The target is an ABM domain-containing protein from Bacteroidota.

Target sequence: MEKKVDTRGTVMAMATYKAKPGNEAALMQLVEKHLPALRELGLATDKTNYVAQAKDGTIIEVFEWTSTSAISAAHQHPAISAIWEKMILIGEFPPISTLAETQRPFPGFAMIG

Starting antibody Fv, numbered sequentially along each chain: VH: DVQLKQSGPGLVQPSQSLSITCTVSGFELEDYNMHWVRQSPGKGLEWLGVIWYDGDTPYNAAFISRLTISKDNSKSQVFFKMNSLQANDTGIYYCGRADFILRSSYWGQGTSVTVSS VL: DIQMTQTTSSLSASLGDRVTISCRASQDISNKLNWYQQKPDGTVKLLIYYADNLASGVPSRFSGSGSGTDYSLTISNLEQEDIATYFCQQSYSLPLTFGGGTKLEIK

Predicted structure:
């Protein structure tokens, strides 16, 4: 028996991006290109995304993958990997649990974009 | 198959420019980041710069005043130009596709450059 | 800039030996450390990425280890084809920087 629990087959993503010092603007530009690249490949839905920032400057992006297999496809797609390799050199992808706001029952983040 | 083929002059006179074309096959250049590295007797391996998938080109600060990297995705070519060469620029110049997320790295055959003193 | 140091510039060993090549970064590079092999003919190949991951097509006798500032490449059961110069390279930040290389020779 399969363990399918979703009613739509899509997956909510909560991505984090933290710039290395001096690279804040460059990383924001990459974040702005990331979701459109996924959408062009059919890996993310057209539903409105949310982009916010934690107090420590970490960018949070909430968006919707078209499926769990779309996540795997992104990890293997050269165009997406090229974006991620640029991001890795100017920033980091910390676990969201490292943000101070997440230690409270009702975390909030300032909206950006 | 992935291949990076470099054109190249062997001999360059002092204060002149070096131009190398890296022609790629087996992949779409617009989807990858392309690096340039040189190897010299005095300084070993030095990273010179990268042209990102989107055309942005950060350079090593030591070379930024005289280095230009560009590309033409439709021709599958990356262009390297360095001005004002001197004797200590003698070495082997490589283009490379470094894909750590894809677990691969491909280097051109190298272009041997000699700057006569 | 992050300086990468390979204190051993050359090394001699016998076929079948186990050798270890060391690399030190001038700061913590969070395992963003690659190893490259350069054959005598100039051909360069990635062996190890992110300190301990084997690159595609690389024999399992190659392995990487380390963290923080100290990293190592180990070659077990040394073969004739392993005659090469080995370079570490940090991918933590630009500019990318390389160690000075360790030339491996077979007795």
């Amino acid at each position: 028996m399969e363990k399918k629990v979703d009613t739509r087959g899509t997956v909510m993503a909560m991505a984090t991006y933290k710039a290395k010092p001096g690279n804040e603007a460059a990383l924001m530009q990459l974040v702005e290109k990331h979701l459109p690249a996924l959408r062009e490949l059919g890996l993310a839905t057209d539903k409105t995304n949310y982009v916010a920032q934690a107090k420590d400057g970490t960018i949070i992006e909430v968006f919707e993958w078209t499926s769990t297999s779309a996540i795997s496809a992104a990890h293997q797609h050269p165009a997406i990997s090229a974006i991620w390799e640029k991001m890795i050199l100017i920033g980091e992808f910390p676990p969201i649990s490292t943000l101070a706001e997440t230690q409270r029952p009702f975390p909030g983040f300032a909206m950006i974009g | 198959d992935v291949q990076l083929k470099q054109s190249g002059p062997g001999l360059v006179q002092p204060s002149q420019s070096l131009s190398i074309t890296c022609t790629v096959s087996g992949f779409e250049l617009e989807d990858y980041n392309m690096h340039w590295v040189r190897q010299s007797p005095g300084k070993g391996l030095e990273w010179l710069g990268v042209i990102w998938y989107d055309g942005d080109t950060p350079y090593n600060a030591a070379f930024i005043s005289r280095l230009t990297i560009s590309k033409d995705n439709s021709k599958s070519q990356v262009f390297f130009k360095m001005n004002s060469l001197q004797a200590n620029d003698t070495g082997i110049y490589y283009c490379g596709r470094a894909d750590f997320i894809l677990r691969s790295s491909y280097w051109g055959q190298g272009t041997s450059v000699t700057v006569s003193s | 800039d992050i300086q990468m140091t390979q204190t051993t510039s050359s090394l001699s060993a016998s076929l079948g030996d186990r050798v270890t090549i060391s690399c030190r970064a001038s700061q913590d590079i969070s395992n963003k450390l690659n190893w490259y092999q350069q054959k005598p003919d100039g051909t360069v190949k990635l062996l190890i990425y992110y300190a301990d991951n084997l690159a595609s097509g690389v024999p399992s006798r190659f392995s990487g280890s380390g963290s923080g500032t100290d990293y190592s490449l180990t070659i077990s059961n040394l073969e004739q084809e392993d005659i090469a110069t080995y370079f570490c390279q940090q991918s933590y930040s630009l500019p990318l920087t390389f160690g000075g290389g360790t030339k491996l020779e077979i007795k």

All structures and effects of sequence changes here are computed, not measured.

Would heavy-chain D31N + D99N + light-chain S93N improve the starting design? Probably, yes: predicted binding is stronger. In CDR-H3, D99 sits near the target's like-charged E85, whereas neutral N99 rests against it and hydrogen bonds to the target's S81. Light-chain N93 gains a hydrogen bond to the target's K20, and heavy-chain N31 keeps its contacts. Relieving repulsion plausibly helps, though no substitution is tested alone. All three carry forward.

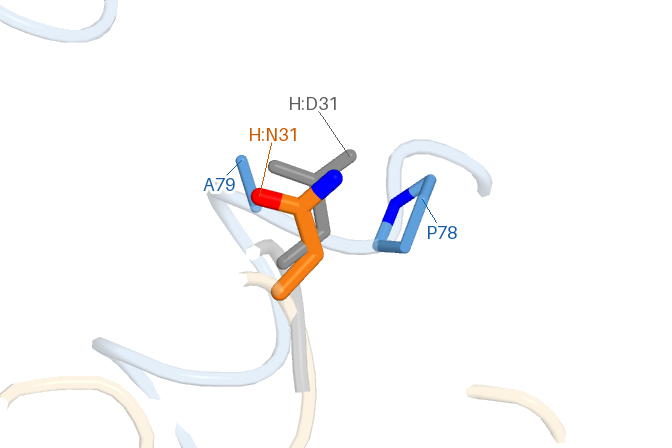
Heavy-chain D31N beside the target's P78 and A79, with the old side chain gray, the new one orange and target residues blue. In every panel, a dashed line is a polar contact in that particular model; some don't hold up in repeat predictions, and the text doesn't count them.

Is the heavy-chain Y32H + N33D + Y53Q variant a stronger binder? No, it is predicted to be much weaker, and it has no reliable pose. Y32 lay against the target's P78, N33 hydrogen bonded to its A82 backbone, and Y53 covered its A82 and I83. Polar and charged replacements may suit these nonpolar residues poorly.

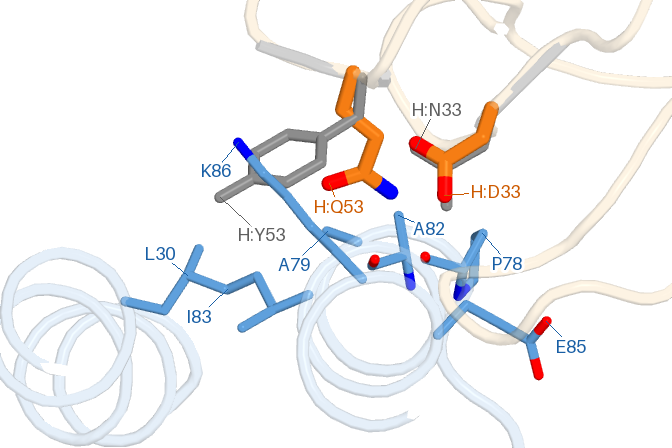
Heavy-chain Y53Q + N33D overlaid on the earlier pose, near the target's A82, I83 and E85.

Would heavy-chain I101T + light-chain Y92M + L94I disrupt binding? Yes, severely, in the prediction. I101 nestles among the target's H75, S81, W84 and E85, but threonine only grazes H75 and S81. Heavy-chain residues 100 and 101 both lose their backbone hydrogen bonds to E85, suggesting that CDR-H3 shifts. In the light chain, M92 keeps a backbone bond to the target's K20 but drops the bond to its E92, while I94 slips off its L89.

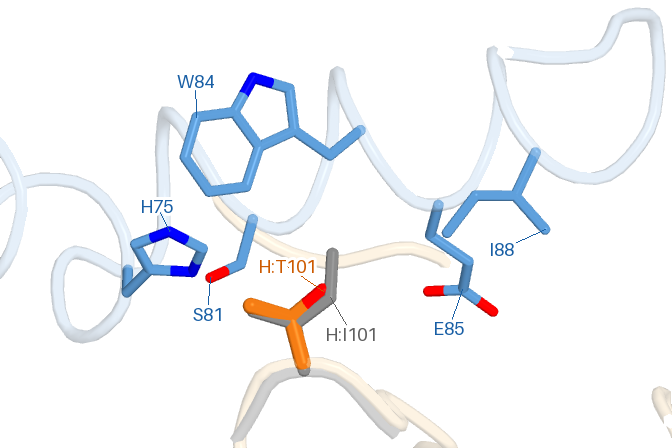
Heavy-chain I101T with the target's H75, S81, W84 and E85.

Would the antibody bind better or worse after heavy-chain D56I + I101L + L102D? Much worse, by the prediction. I56 cannot form aspartate's salt bridge to the target's K86, and charged D102 abandons leucine's place on the target's Q76 and P78. L101 still touches the target, but both CDR-H3 backbone bonds to E85 disappear again, as does the bond from heavy-chain N99 to S81.

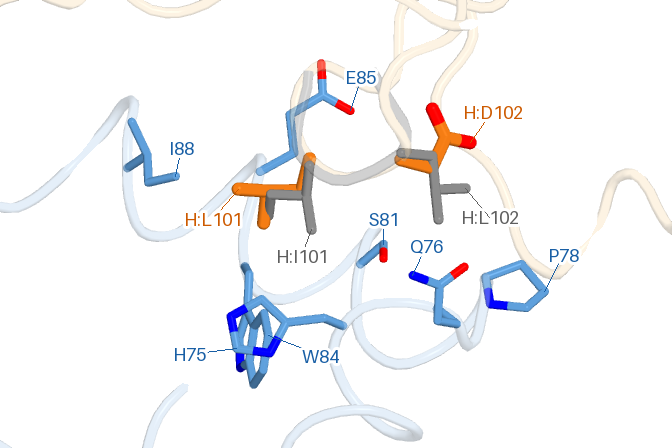
Heavy-chain I101L + L102D near the target's Q76, P78, S81 and W84.

True or false: heavy-chain F100S + I101T + light-chain Y50H binds about as well as the best design so far? False; its predicted binding is far weaker. S100 loses steady contact, and T101 retains only the target's S81 and W84, so neither backbone holds E85. Light-chain position 50 is marginal before and after, making CDR-H3 the likelier cause.

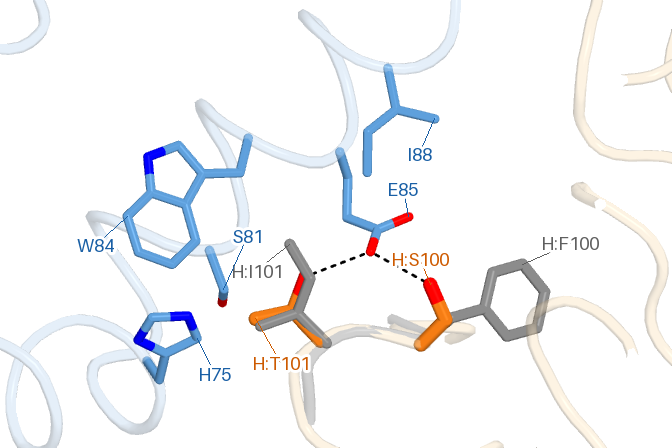
Heavy-chain I101T + F100S near the target's S81, W84 and E85.

Would heavy-chain L102I + light-chain L94F make the binder better? Probably not; the prediction is far worse, with no dependable pose. Heavy-chain L102 rested on the target's Q76 and P78, and light-chain L94 on its L89. Both replacements remain hydrophobic, so shape may matter, but the contacts cannot settle why.

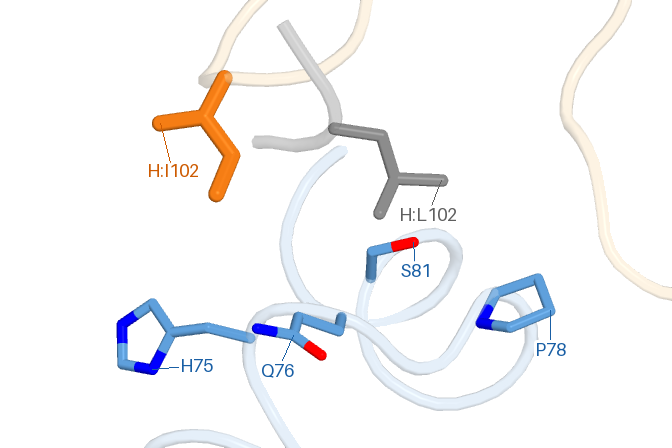
Heavy-chain L102I overlaid on the earlier pose, by the target's Q76 and P78.

Does heavy-chain D54S + D56R make a stronger binder? No, it is expected to be far weaker, and its placement is uncertain. These CDR-H2 aspartates both formed salt bridges with the target's K86, and D54 also reached its K33. Removing both negative charges and adding a positive one probably turns attraction into repulsion.

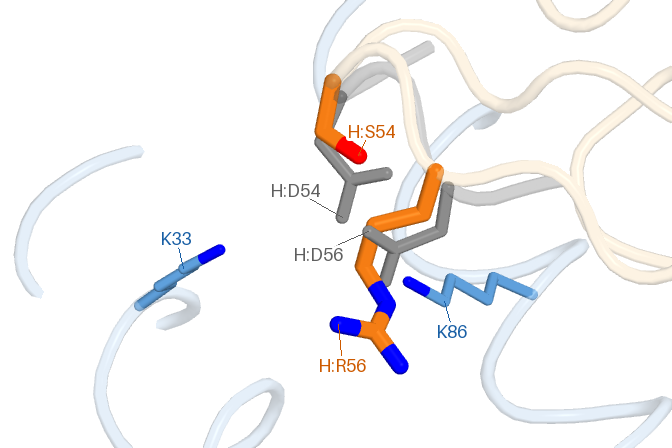
Heavy-chain D54S + D56R overlaid on the earlier pose, facing the target's K33 and K86.

Would heavy-chain N33H + Y53F disrupt binding? No, it is predicted to enhance it. H33 preserves asparagine's hydrogen bond to the target's A82 backbone. F53 still covers the target's A82 and I83 and now meets its L30 too. Shedding tyrosine's hydroxyl plausibly suits this greasy patch, although histidine may share the credit. Both substitutions join the best design so far.

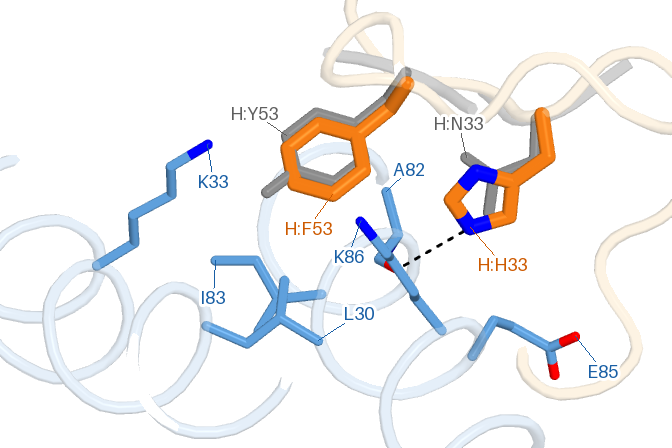
Heavy-chain Y53F + N33H with the target's L30, A82 and I83.

Would binding be better or worse after light-chain S91T + Y92L + L96H? Far worse, the prediction suggests, and no convincing pose emerges. In CDR-L3, S91 and L96 only brushed the target's L89, while Y92 bonded through its backbone to the target's K20. Such modest contacts don't explain so large a drop.

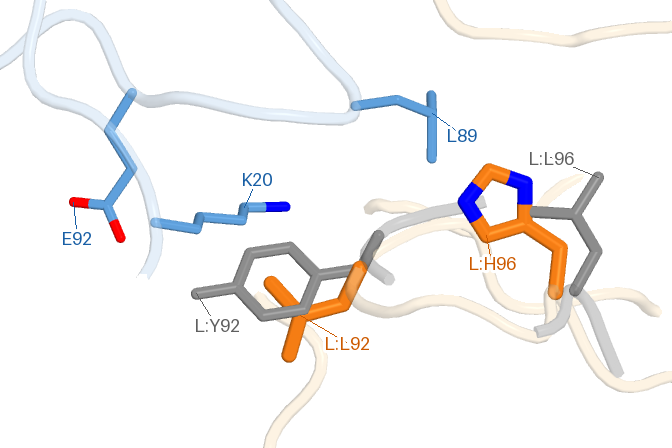
Light-chain Y92L + L96H overlaid on the earlier pose, near the target's K20, L89 and E92.

Is it true that heavy-chain N31R + W52Y + D54E leaves binding about equal? No; computed binding is much weaker, and the pose is unreliable. N31 lay on the target's P78 and A79, W52 spanned its K86 and L89, and D54 paired with its lysines. Since glutamate keeps the charge, its longer reach, the smaller ring at 52 or the bulky arginine could be responsible.

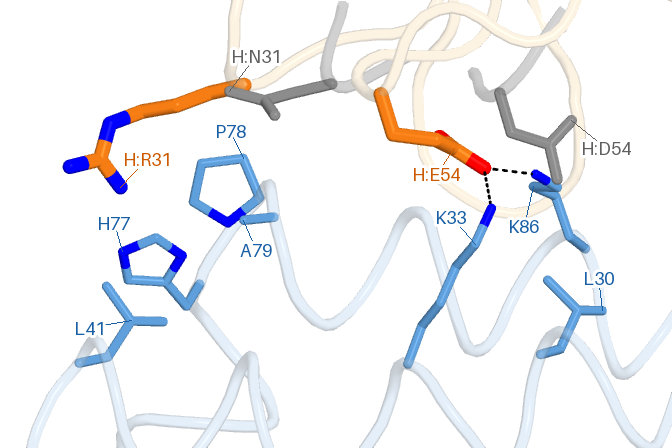
Heavy-chain N31R + D54E near the target's K33, P78, A79 and K86.

Would heavy-chain A98P + F100Y + light-chain S30N make the binder better? Probably, yes; predicted binding improves, though the contacts don't show why. Heavy-chain 98 and light-chain 30 have no steady target contact before or after. Heavy-chain Y100 keeps phenylalanine's backbone bond to the target's E85 but no longer rests against it. Proline might stiffen CDR-H3 in a useful shape. All three substitutions carry forward.

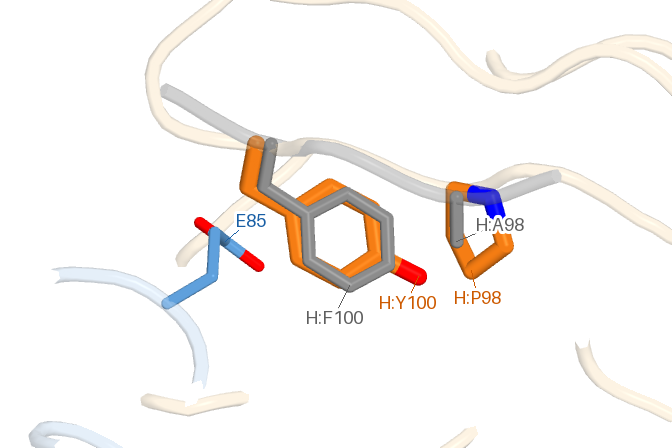
Heavy-chain F100Y + A98P beside the target's E85.

Is the heavy-chain I101G + light-chain N30S + Y92R variant a stronger binder? No, it is predicted to bind about as well. Glycine gives up all of isoleucine's packing yet keeps the backbone bond to the target's E85, although heavy-chain Y100 loses its own. Light-chain R92 gains a salt bridge to the target's E92, which may compensate despite its nearness to the positive K20. Light-chain 30 stays out of contact. At heavy-chain 101, backbone placement may therefore matter more than bulk. The best design so far is unchanged.

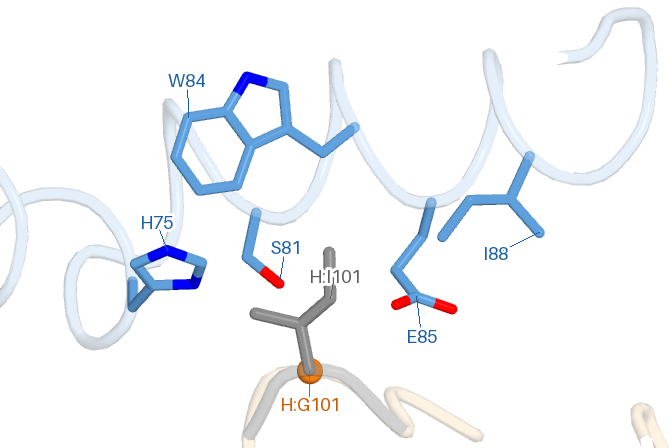
Heavy-chain I101G with the target's H75, S81, W84, E85 and I88.

Would heavy-chain N31I + Y100D + light-chain L94F disrupt binding? Yes, the predicted loss is large. Heavy-chain I31 and light-chain F94 keep their predecessors' contacts. Heavy-chain D100, however, loses the backbone bond to the target's E85, and neighboring N99 lets go of both E85 and S81. Bringing negative charge back near that glutamate is a plausible cause.

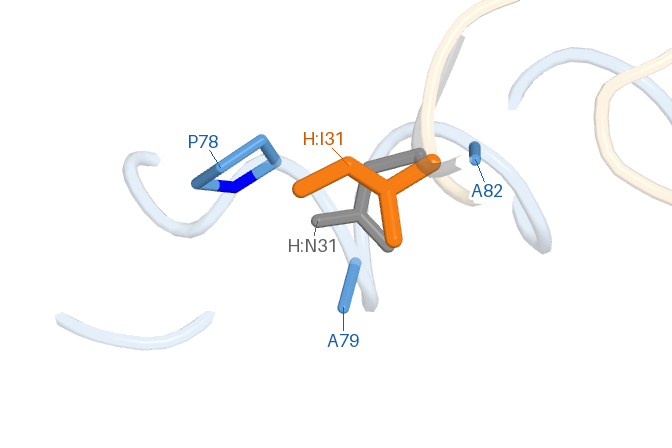
Heavy-chain N31I by the target's P78, A79 and A82.

Would the antibody bind better or worse after heavy-chain N31G + L102F + light-chain Y50Q? Much worse, according to the prediction. G31 only skims the target, and light-chain Q50 loses an already faint contact. Heavy-chain F102 settles on the target's H75 instead of Q76 and S81. The larger ring may displace CDR-H3, since N99 and I101 lose their hydrogen bonds to the target's S81 and E85.

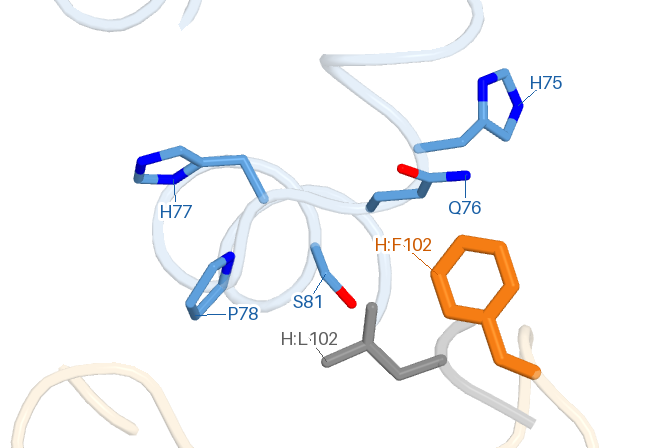
Heavy-chain L102F near the target's H75, Q76 and S81.

True or false: heavy-chain N31K + W52T + D56Y matches the best design so far? False; it is modelled as binding far worse. K31 keeps the target's P78 but loses A79, and small T52 touches its K86 without reaching L89. Y56 trades the K86 salt bridge for packing and a hydrogen bond to the target's N23, apparently too little to offset the losses.

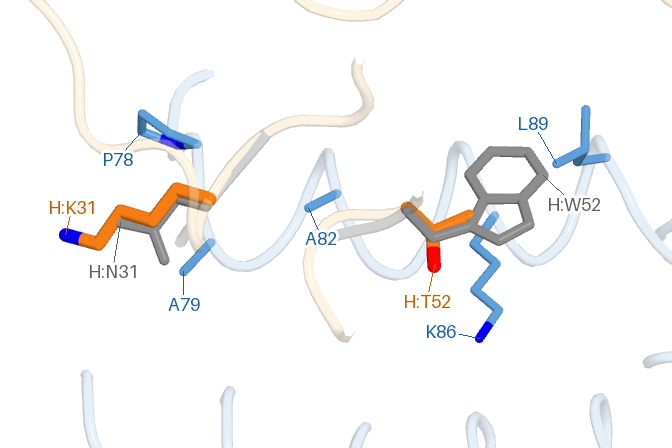
Heavy-chain N31K + W52T near the target's P78, A79, K86 and L89.

Would heavy-chain F53L + D56Y + light-chain K32N make the binder better? Probably not; the prediction is far worse, with no trustworthy pose. Leucine may cover the target's L30, A82 and I83 less fully than F53, and tyrosine again removes a charge partner for its K86. Light-chain K32 only grazed the target's I88, so it seems a less likely cause.

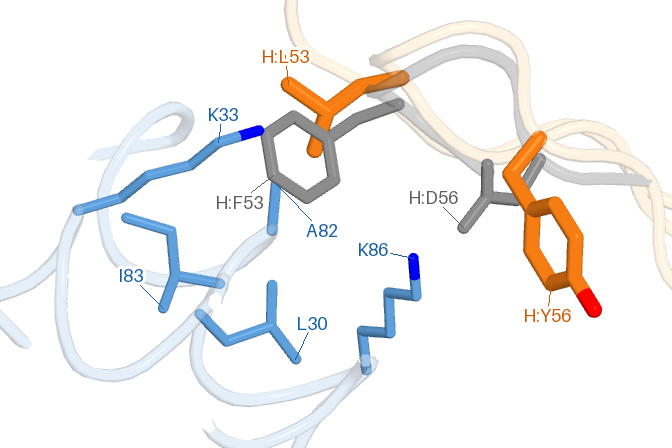
Heavy-chain F53L + D56Y overlaid on the earlier pose, near the target's L30, A82, I83 and K86.

The best design overall carries heavy-chain D31N + N33H + Y53F + A98P + D99N + F100Y + light-chain S30N + S93N. It has a confidently modelled interface and is predicted to bind far better than the start.

Final sequence: VH: DVQLKQSGPGLVQPSQSLSITCTVSGFELENYHMHWVRQSPGKGLEWLGVIWFDGDTPYNAAFISRLTISKDNSKSQVFFKMNSLQANDTGIYYCGRPNYILRSSYWGQGTSVTVSS VL: DIQMTQTTSSLSASLGDRVTISCRASQDINNKLNWYQQKPDGTVKLLIYYADNLASGVPSRFSGSGSGTDYSLTISNLEQEDIATYFCQQSYNLPLTFGGGTKLEIK

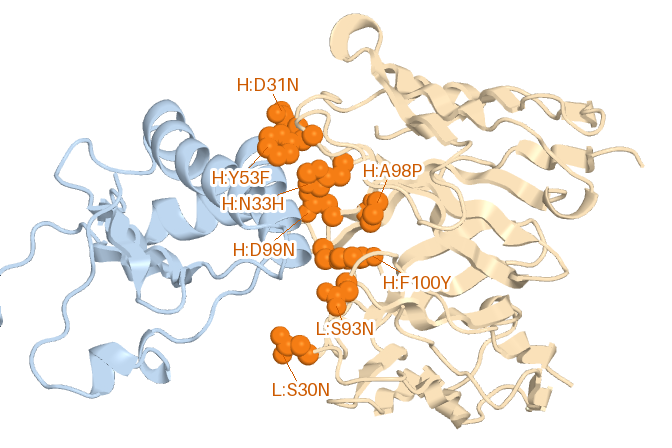
The final complex, with the target pale blue, the binder pale orange and side chains that differ from the start as orange spheres.

What does this target want? Because substitutions come in groups, each preference is an inference. The predictions favor a CDR-H3 whose backbone at 100 and 101 can hydrogen bond to the target's helical E85, with neutral asparagine at 99 bonding to S81, an aromatic at 100 and leucine at 102. Isoleucine fits at 101, though glycine is tolerated in one combination.

Elsewhere on the heavy chain, they favor aspartates at 54 and 56 for the target's K86, tryptophan at 52 across K86 and L89, and phenylalanine at 53 on L30, A82 and I83. N31 and Y32 cover the target's P78, while H33 bonds to its A82 backbone. On the light chain, Y92 and N93 offer hydrogen bonds to the target's K20, and L94 meets its L89.

The predictions argue against negative charge near the target's E85, stripping the acidic partners from its K86, shrinking the aromatics at heavy-chain 52 and 53, and substitutions that pull the CDR-H3 backbone away from the helix.